Client: The target is a DUF982 domain-containing protein from the Rhizobium/Agrobacterium group: MSVVVTTSASWRAPVLIRIGFGSSEAVRSPSEALDYLVERWPREVGDHHKIALHKCLVATTGAIPVEVAREAFISAAIEAYVLA

The starting nanobody, numbered sequentially along its chain, is: QVQLVESGGGLVQAGGSLRLSCAASGFTSDNIVMWWYRQAPGKEREWVAAIFLLLGITWYADSVKGRFTISRDNAKNTVYLQMNSLKPEDTAVYYCNVLNILSPSTIIVYWGQGTQVTVSA

A model of the two together, with the target as the first chain:
């Protein structure tokens, strides 16, 4: 077993989201996005949510460009009505 | 304290089945993703299947959809990859991997040692 502590590369521009009634939050990377997609996302699982989970996971491991995951995350945020 | 133990590889004839196991323990957060890569000689690593344990959401590569199933054992933080209708092109080393999400800014990735799957024509 090998262990890698990773710091995921940041997107060129953050994605602003707002969940609930608070201030908008800046999501800066695929790994940050994974936390939101799993822990804080609105309940209903949509197609774009699943795609974003996968793309952000793959980007966090370095297998695809982080900007591909950003596009998928934006689509999930639109689907969930959380894009600010 | 984190342990990642994988098993279940072997030699099987085309059309056969194998079940890979990945036992994972000692994590500090329930926000865990487990997945399988595979790598054949001379090829790049290929994503096979993933499961987000907290959500129960799964993903499969197109090349294995309908043939492979990823699942979890609720009693044992163990993830299985059931591989049916195996083809020679499924021959590869299969790596179990775990991503543990501790916070928006803190992620730890664990790599398995790999288990060989060989599918003979």
């Amino acid at each position: 077993m090998s262990v890698v502590v990773t710091t995921s590369a940041s997107w060129r521009a953050p994605v602003l989201i707002r969940i609930g009634f608070g201030s908008s939050e800046a999501v800066r990377s695929p790994s940050e996005a994974l936390d939101y997609l799993v822990e804080r996302w609105p309940r209903e699982v949509g197609d774009h949510h699943k795609i974003a989970l996968h793309k952000c996971l793959v980007a966090t491991t370095g297998a695809i460009p982080v900007e591909v995951a950003r596009e998928a995350f934006i689509s999930a945020a639109i689907e969930a009505y959380v894009l600010a | 304290q984190v342990q990642l133990v994988e098993s279940g590889g072997g030699l099987v004839q085309a059309g056969g089945s194998l079940r890979l196991s990945c036992a994972a323990s000692g994590f500090t957060s329930d926000n865990i993703v487990m997945w399988w890569y595979r790598q054949a000689p001379g090829k790049e690593r290929e994503w096979v299947a993933a499961i987000f344990l907290l959500l129960g959401i799964t993903w499969y590569a197109d090349s294995v959809k309908g043939r492979f199933t990823i699942s979890r054992d609720n009693a044992k933080n163990t993830v299985y990859l059931q591989m049916n209708s195996l083809k020679p092109e499924d021959t590869a080393v299969y790596y179990c991997n775990v991503l543990n999400i501790l916070s928006p800014s803190t992620i730890i990735v664990y790599w398995g040692q790999g288990t060989q799957v060989t599918v003979s024509a």

Consultant: The structures and binding effects here, however plausible, are computed rather than measured.

Client: What happens with Ile101Leu and Ile107Val, both in the nanobody's CDR3?

Consultant: The predicted effect is strongly negative. Originally, Ile101 rests against target Leu34 and Asp35, while Ile107 touches target Ser31 and forms a backbone hydrogen bond with target Thr6. The mutant cannot be placed reliably, so the contacts don't explain why such conservative edits cost so much.

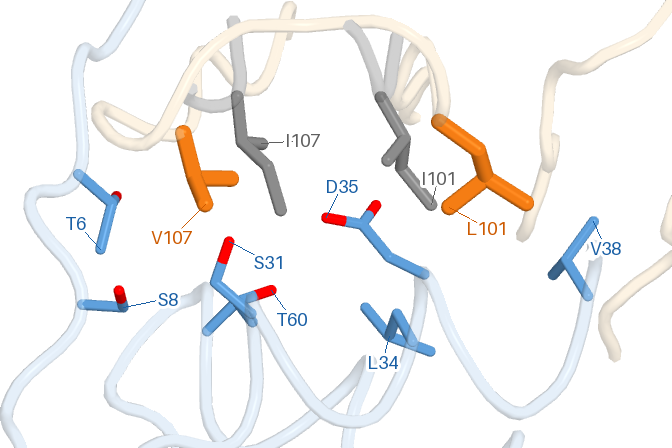
Ile101Leu and Ile107Val near target Leu34, Asp35, Thr6 and Ser31, with old side chains gray, new ones orange and target residues blue. Each close-up shows one of several predicted models, with close polar atoms joined by dashes; a bond that most other predictions lack is treated as absent in the text.

Client: And Val33Ile in CDR1 with Phe52Trp in CDR2?

Consultant: That mutant comes out behind in the prediction. Both original side chains touch target Leu57, and neither replacement does. Ile33 only grazes the target, and Trp52 trades target Leu34 and Leu57 for Val38 and His49, keeping Leu53. The added bulk may fit this hydrophobic patch poorly.

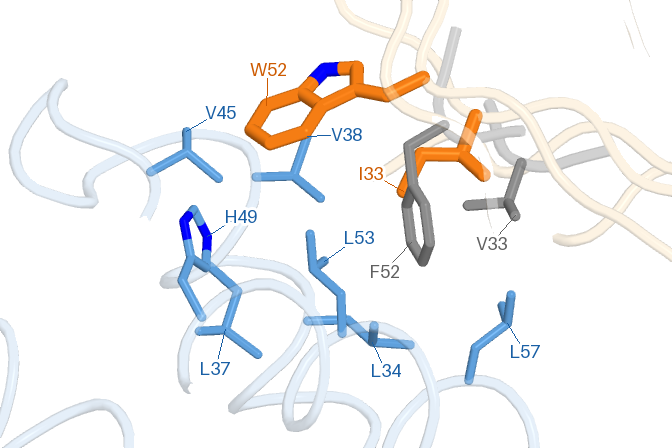
Val33Ile and Phe52Trp beside target Leu34, Val38, His49, Leu53 and Leu57.

Client: What about Pro104Gly and Ile108Tyr in CDR3?

Consultant: Here the predicted effect is negative. Pro104 lies against target Glu32 and Asp35, and Ile108 against target Val5, but the mutant's position is uncertain. Glycine could loosen the loop, or tyrosine could crowd its neighbours. The starting design remains the incumbent.

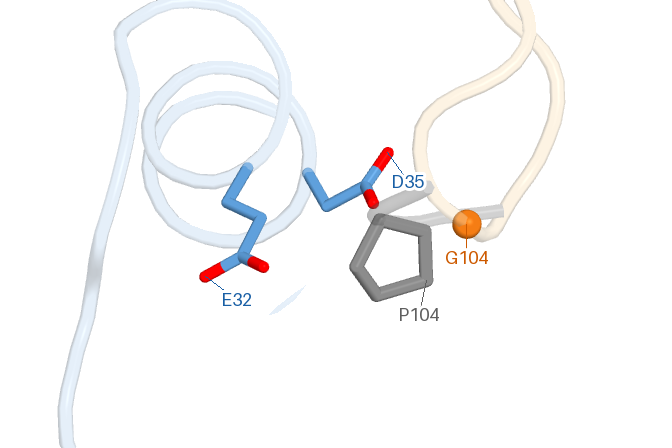
Pro104Gly beside target Glu32 and Asp35.

Client: How do Ile57Tyr in CDR2 and Leu99Met in CDR3 fare?

Consultant: They come out ahead in the prediction, and both pass into the new incumbent. Ile57 touches target Val45, Lys50 and Leu53. Tyr57 keeps the latter two and adds contact and a hydrogen bond with target His49, plausibly because it offers both a broad ring and a polar tip. Met99 only brushes the target, where Leu99 sat against its Leu34 and Leu57. Tyrosine looks the likelier contributor, though the edits aren't separated.

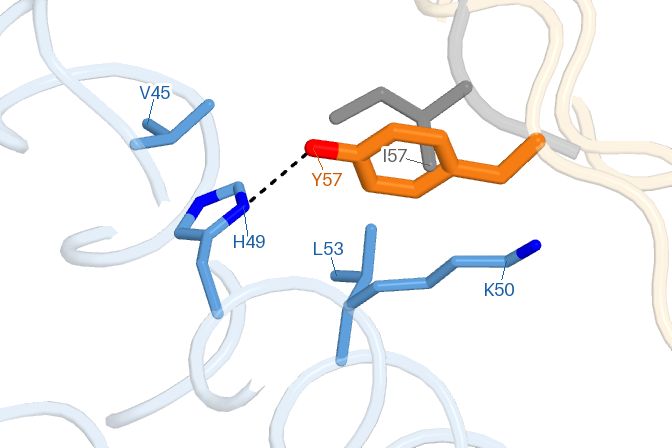
Ile57Tyr among target Val45, His49, Lys50 and Leu53.

Client: Suppose the edits are Leu55Asp in CDR2 and Ser105Tyr in CDR3?

Consultant: The mutant falls far behind in the prediction, with no dependable placement. In the incumbent, Leu55 lightly touches target His49 and Leu53, and Ser105 skims target Thr6 and Thr7. A charge near the target's leucine or a large ring in the loop could be responsible.

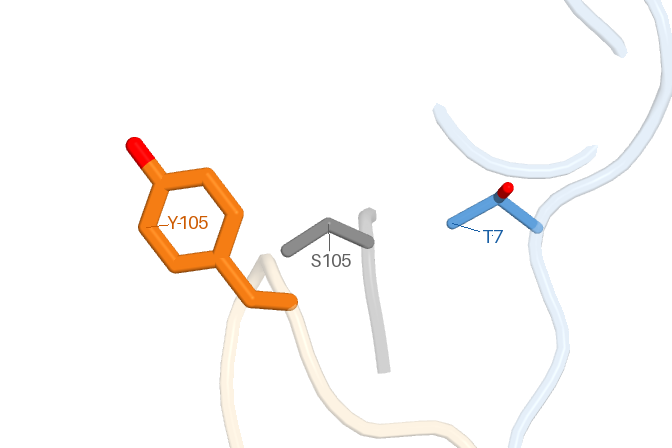
Ser105Tyr near target Thr7, with the mutant laid onto the incumbent's pose.

Client: What do Leu54Val and Tyr57Met do in CDR2?

Consultant: The predicted effect is neutral, so the incumbent stays. Val54 gives up leucine's faint contact with target Val38. Met57 keeps target Lys50 but loses Leu53 and the hydrogen bond to His49. That bond is apparently dispensable, at least in this pairing.

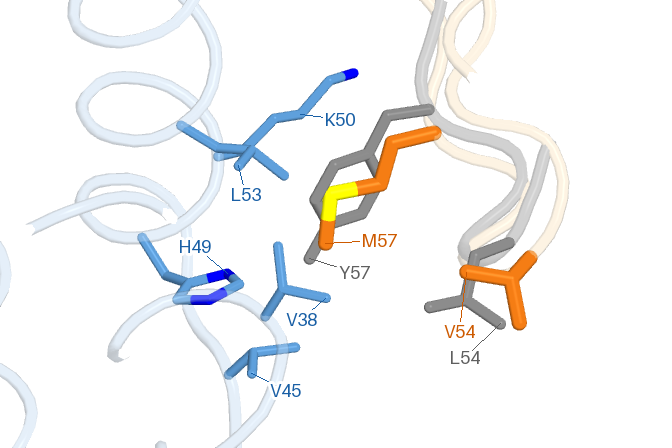
Leu54Val and Tyr57Met near target Val38, His49, Lys50 and Leu53.

Client: And Tyr57Asp with Ser105Arg?

Consultant: A large negative effect is predicted, and the binding arrangement becomes unclear. Aspartate might seem a good partner for target Lys50, but it lacks the nonpolar surface that tyrosine lays against that residue and Leu53. Arginine also puts bulk and charge where serine only skimmed the target, so either edit could be at fault.

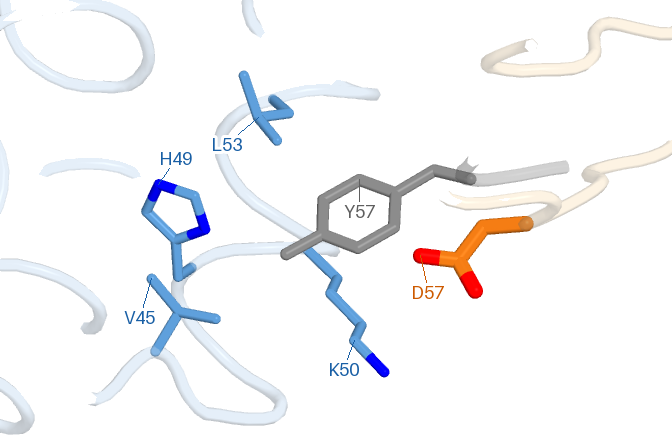
Tyr57Asp beside target Val45, His49, Lys50 and Leu53.

Client: What about Phe52Gly with Leu54Phe, both in CDR2?

Consultant: This pair comes out far behind in the prediction. Glycine removes the ring covering target Val38 and Leu53, while phenylalanine enlarges a side chain that only grazed target Val38. The new ring may not substitute for the old one, though no trustworthy pose shows this.

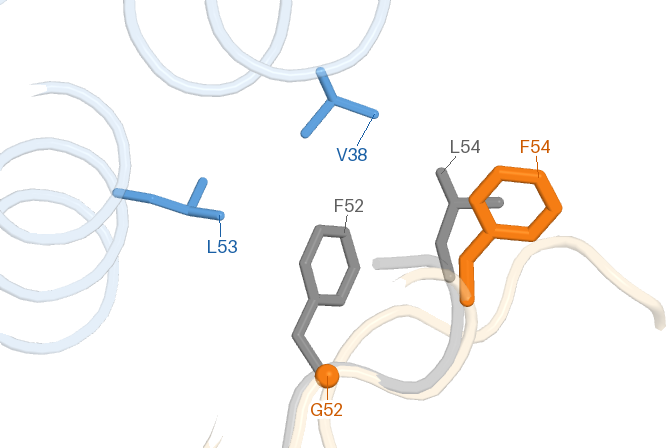
Phe52Gly and Leu54Phe near target Val38 and Leu53, with the mutant laid onto the incumbent's pose.

Client: How does Tyr57Ile fare with Ser105Gly?

Consultant: Its predicted effect is negative. Ile57 holds on to target Lys50 but loses His49 and Leu53. Gly105 gains backbone hydrogen bonds to target Ser31 and Asp35, and the nanobody's Ile108 meets target Val5. Those gains seem not to offset replacing tyrosine, although methionine lost the same contacts without an overall penalty.

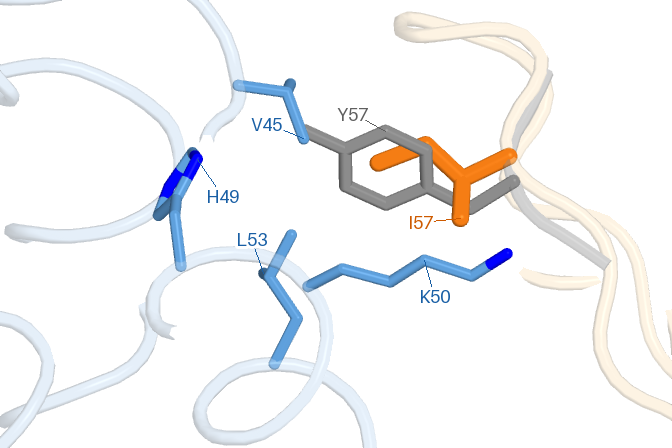
Tyr57Ile among target Val45, His49, Lys50 and Leu53.

Client: And Tyr57Gln with Ser105Leu?

Consultant: The mutant comes out behind in the prediction. Gln57 still reaches target Lys50 and Leu53 but not His49, and Leu105 leans on target Glu32, an unpromising partner for a hydrophobic side chain. The backbone hydrogen bond from the nanobody's Thr58 to target Lys50 also disappears, suggesting that CDR2 sits less snugly.

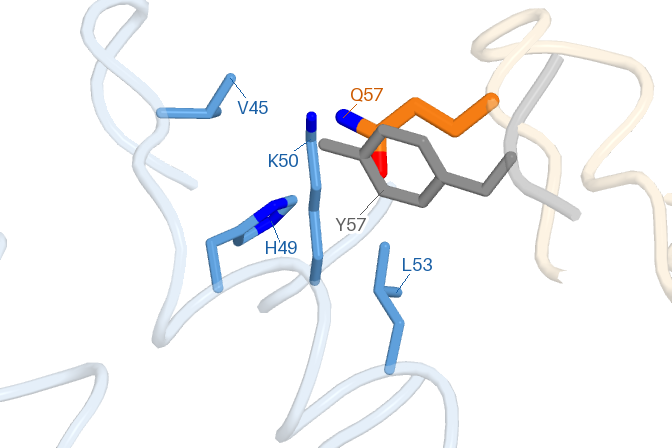
Tyr57Gln next to target Val45, His49, Lys50 and Leu53.

Client: What comes of Pro104Ala and Tyr110Ala in CDR3?

Consultant: The prediction is essentially unchanged, and neither edit is kept. Ala104 retains target Asp35 but loses Glu32 and a backbone hydrogen bond to Ser31. Ala110 only brushes target Met1 and Ser2, whereas tyrosine lay against Met1 and Val3. Neither original ring appears essential.

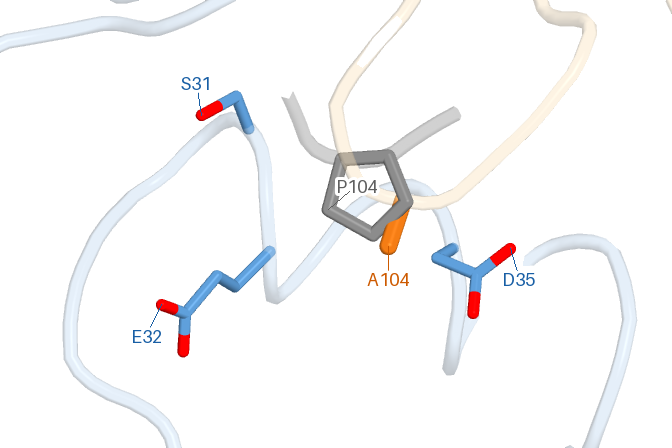
Pro104Ala near target Ser31, Glu32 and Asp35.

Client: What about Asn31Gly in CDR1 with Ile101Ala in CDR3?

Consultant: The predicted effect is large and negative. Asn31 lightly touches target Val38 and Glu39, and Ile101 grazes target Leu34 and Leu57. Neither smaller replacement keeps a lasting contact. The nanobody's Phe52 also leaves target Val38, and its Tyr57 loses the bond to target His49, so the trimmed side chains may help position their neighbours.

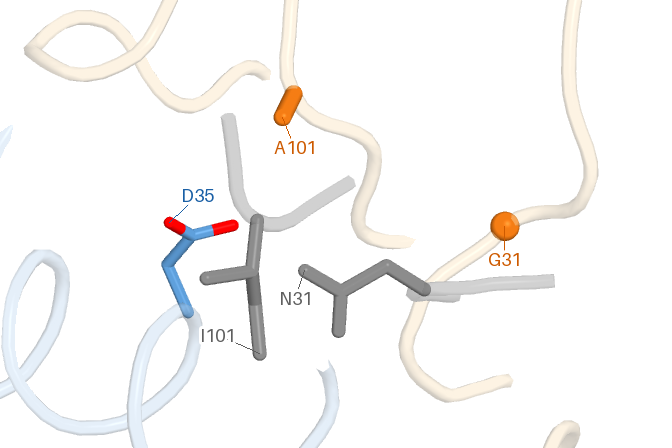
Asn31Gly and Ile101Ala with target Asp35, the old binder laid onto the new pose.

Client: And Leu54His in CDR2 with Val109Ile in CDR3?

Consultant: They come out level in the prediction, leaving the incumbent in place. His54 swaps a faint contact with target Val38 for one with Glu44. Ile109 preserves the backbone hydrogen bond to target Val4 and also touches Thr6. Valine and isoleucine both favor extended strands, which may explain the tolerance.

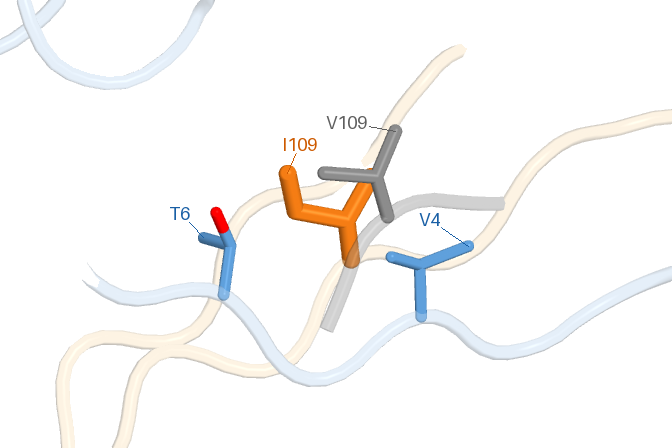
Val109Ile beside target Val4 and Thr6.

Client: What happens when Leu54Arg accompanies Ser105Gly?

Consultant: The predicted effect is positive, and this mutant becomes the incumbent. Where leucine only grazed target Val38, arginine's long side chain donates a hydrogen bond to its backbone. Gly105 bonds backbone to backbone with target Ser31, perhaps because glycine lets the loop approach closely. Ser105Gly also appeared in a mutant that fell behind, so the credit stays with the pair.

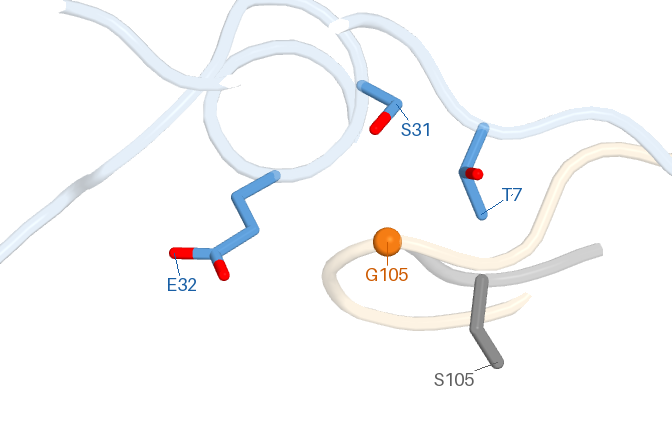
Ser105Gly near target Thr7, Ser31 and Glu32.

Client: How about Val33Asn with Tyr57His?

Consultant: That puts the mutant far behind in the prediction, and the pose shifts. Asn33 leaves target Leu57 for Val38 and a hydrogen bond to Glu39. His57 abandons target His49, Lys50 and Leu53 for Arg43 and Val45, and the nanobody's Arg54 loses its bond to target Val38. New polar contacts seem a poor exchange for the original hydrophobic fit.

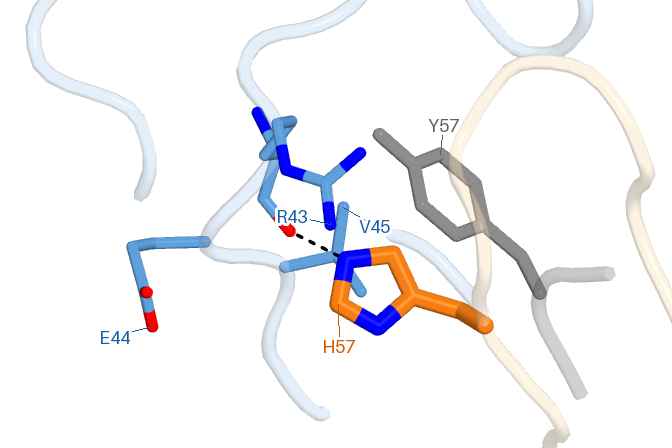
Tyr57His near target Arg43, Glu44 and Val45, with the old binder laid onto the new pose.

Client: And Thr58Ile in CDR2 with Ile101Leu?

Consultant: The pair comes out ahead in the prediction, and both edits join the incumbent. Ile58 keeps threonine's hydrogen bond to target Lys50, which uses the nanobody's backbone, and neighbouring Trp59 gains one to that lysine's backbone. Leu101 moves from target Leu34 and Val38 to Leu57, a natural hydrophobic partner. Ile101Leu fared badly with Ile107Val in the starting design, so its effect may depend on the surrounding residues, or its earlier partner may have been the problem.

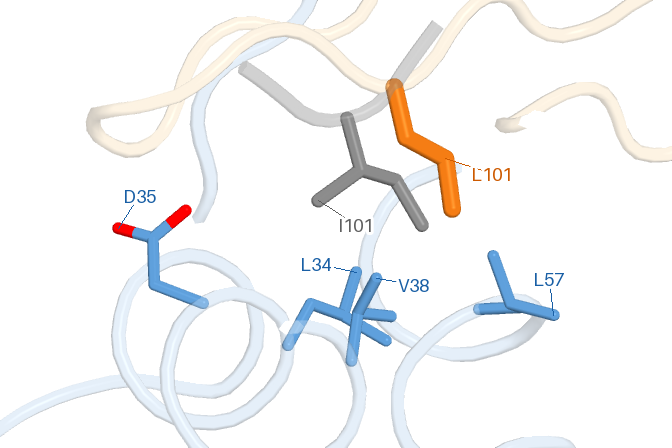
Ile101Leu among target Leu34, Asp35, Val38 and Leu57.

Client: What about Met99Phe and Val109Gly in CDR3?

Consultant: A negative effect is predicted, so neither is kept. Phe99 sits more firmly against target Leu57 and Thr61 than methionine does, but Gly109 loses the backbone hydrogen bond to target Val4 and only skims Ser2 and Val3. Glycine's flexibility probably weakens the strand pairing.

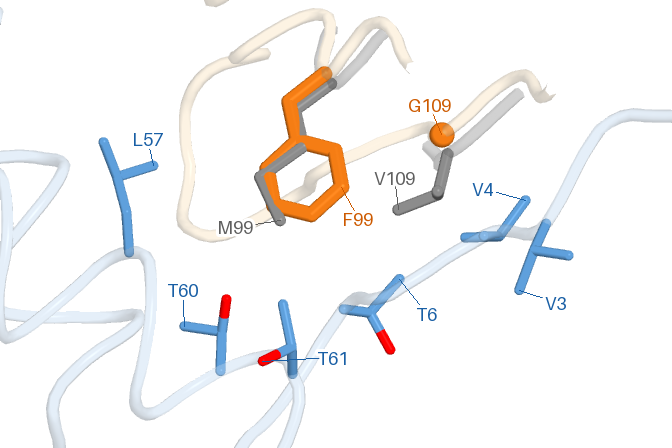
Met99Phe and Val109Gly near target Val4, Thr6, Leu57 and Thr61.

Client: Which design is best overall?

Consultant: The one carrying Leu54Arg, Ile57Tyr, Thr58Ile, Leu99Met, Ile101Leu and Ser105Gly, which comes out far ahead of the start in the prediction and has a confidently modelled interface: QVQLVESGGGLVQAGGSLRLSCAASGFTSDNIVMWWYRQAPGKEREWVAAIFLRLGYIWYADSVKGRFTISRDNAKNTVYLQMNSLKPEDTAVYYCNVMNLLSPGTIIVYWGQGTQVTVSA

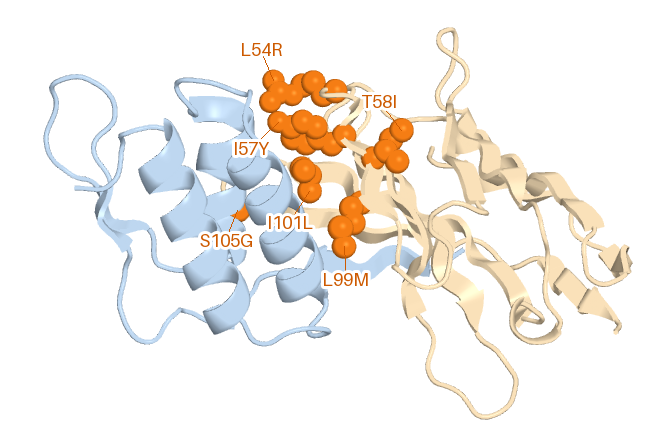
The final complex, with the target pale blue, the binder pale orange and side chains that differ from the start as orange spheres.

Client: So what does this target want from a binder?

Consultant: The predictions favor pairing with its N-terminal strand while covering its helical face. The backbones of nanobody Ile107, Val109 and Trp111 bond to target Thr6, Val4 and Ser2, and a strand-forming valine or isoleucine suits position 109.

On the helices, the target's Val38, Leu53, His54, Leu57 and Val58 are met by hydrophobic nanobody side chains: Val33, Trp35, Trp47, Phe52, Trp59 and Leu101. At nanobody position 57, tyrosine fits against target His49, Lys50 and Leu53, with methionine apparently tolerated. Around this core, the favored design adds hydrogen bonds from Asn31 to target Glu39, Arg54 to target Val38, the Ile58 backbone to target Lys50, and the Gly105 backbone to target Asp35.

Since the edits come in pairs, the cautions are inferences. The predictions disfavor enlarging nanobody positions 33 and 52 together, stripping down 52 or 109, trimming 31 and 101 together, placing aspartate at 55 or 57, and putting bulky side chains at 105.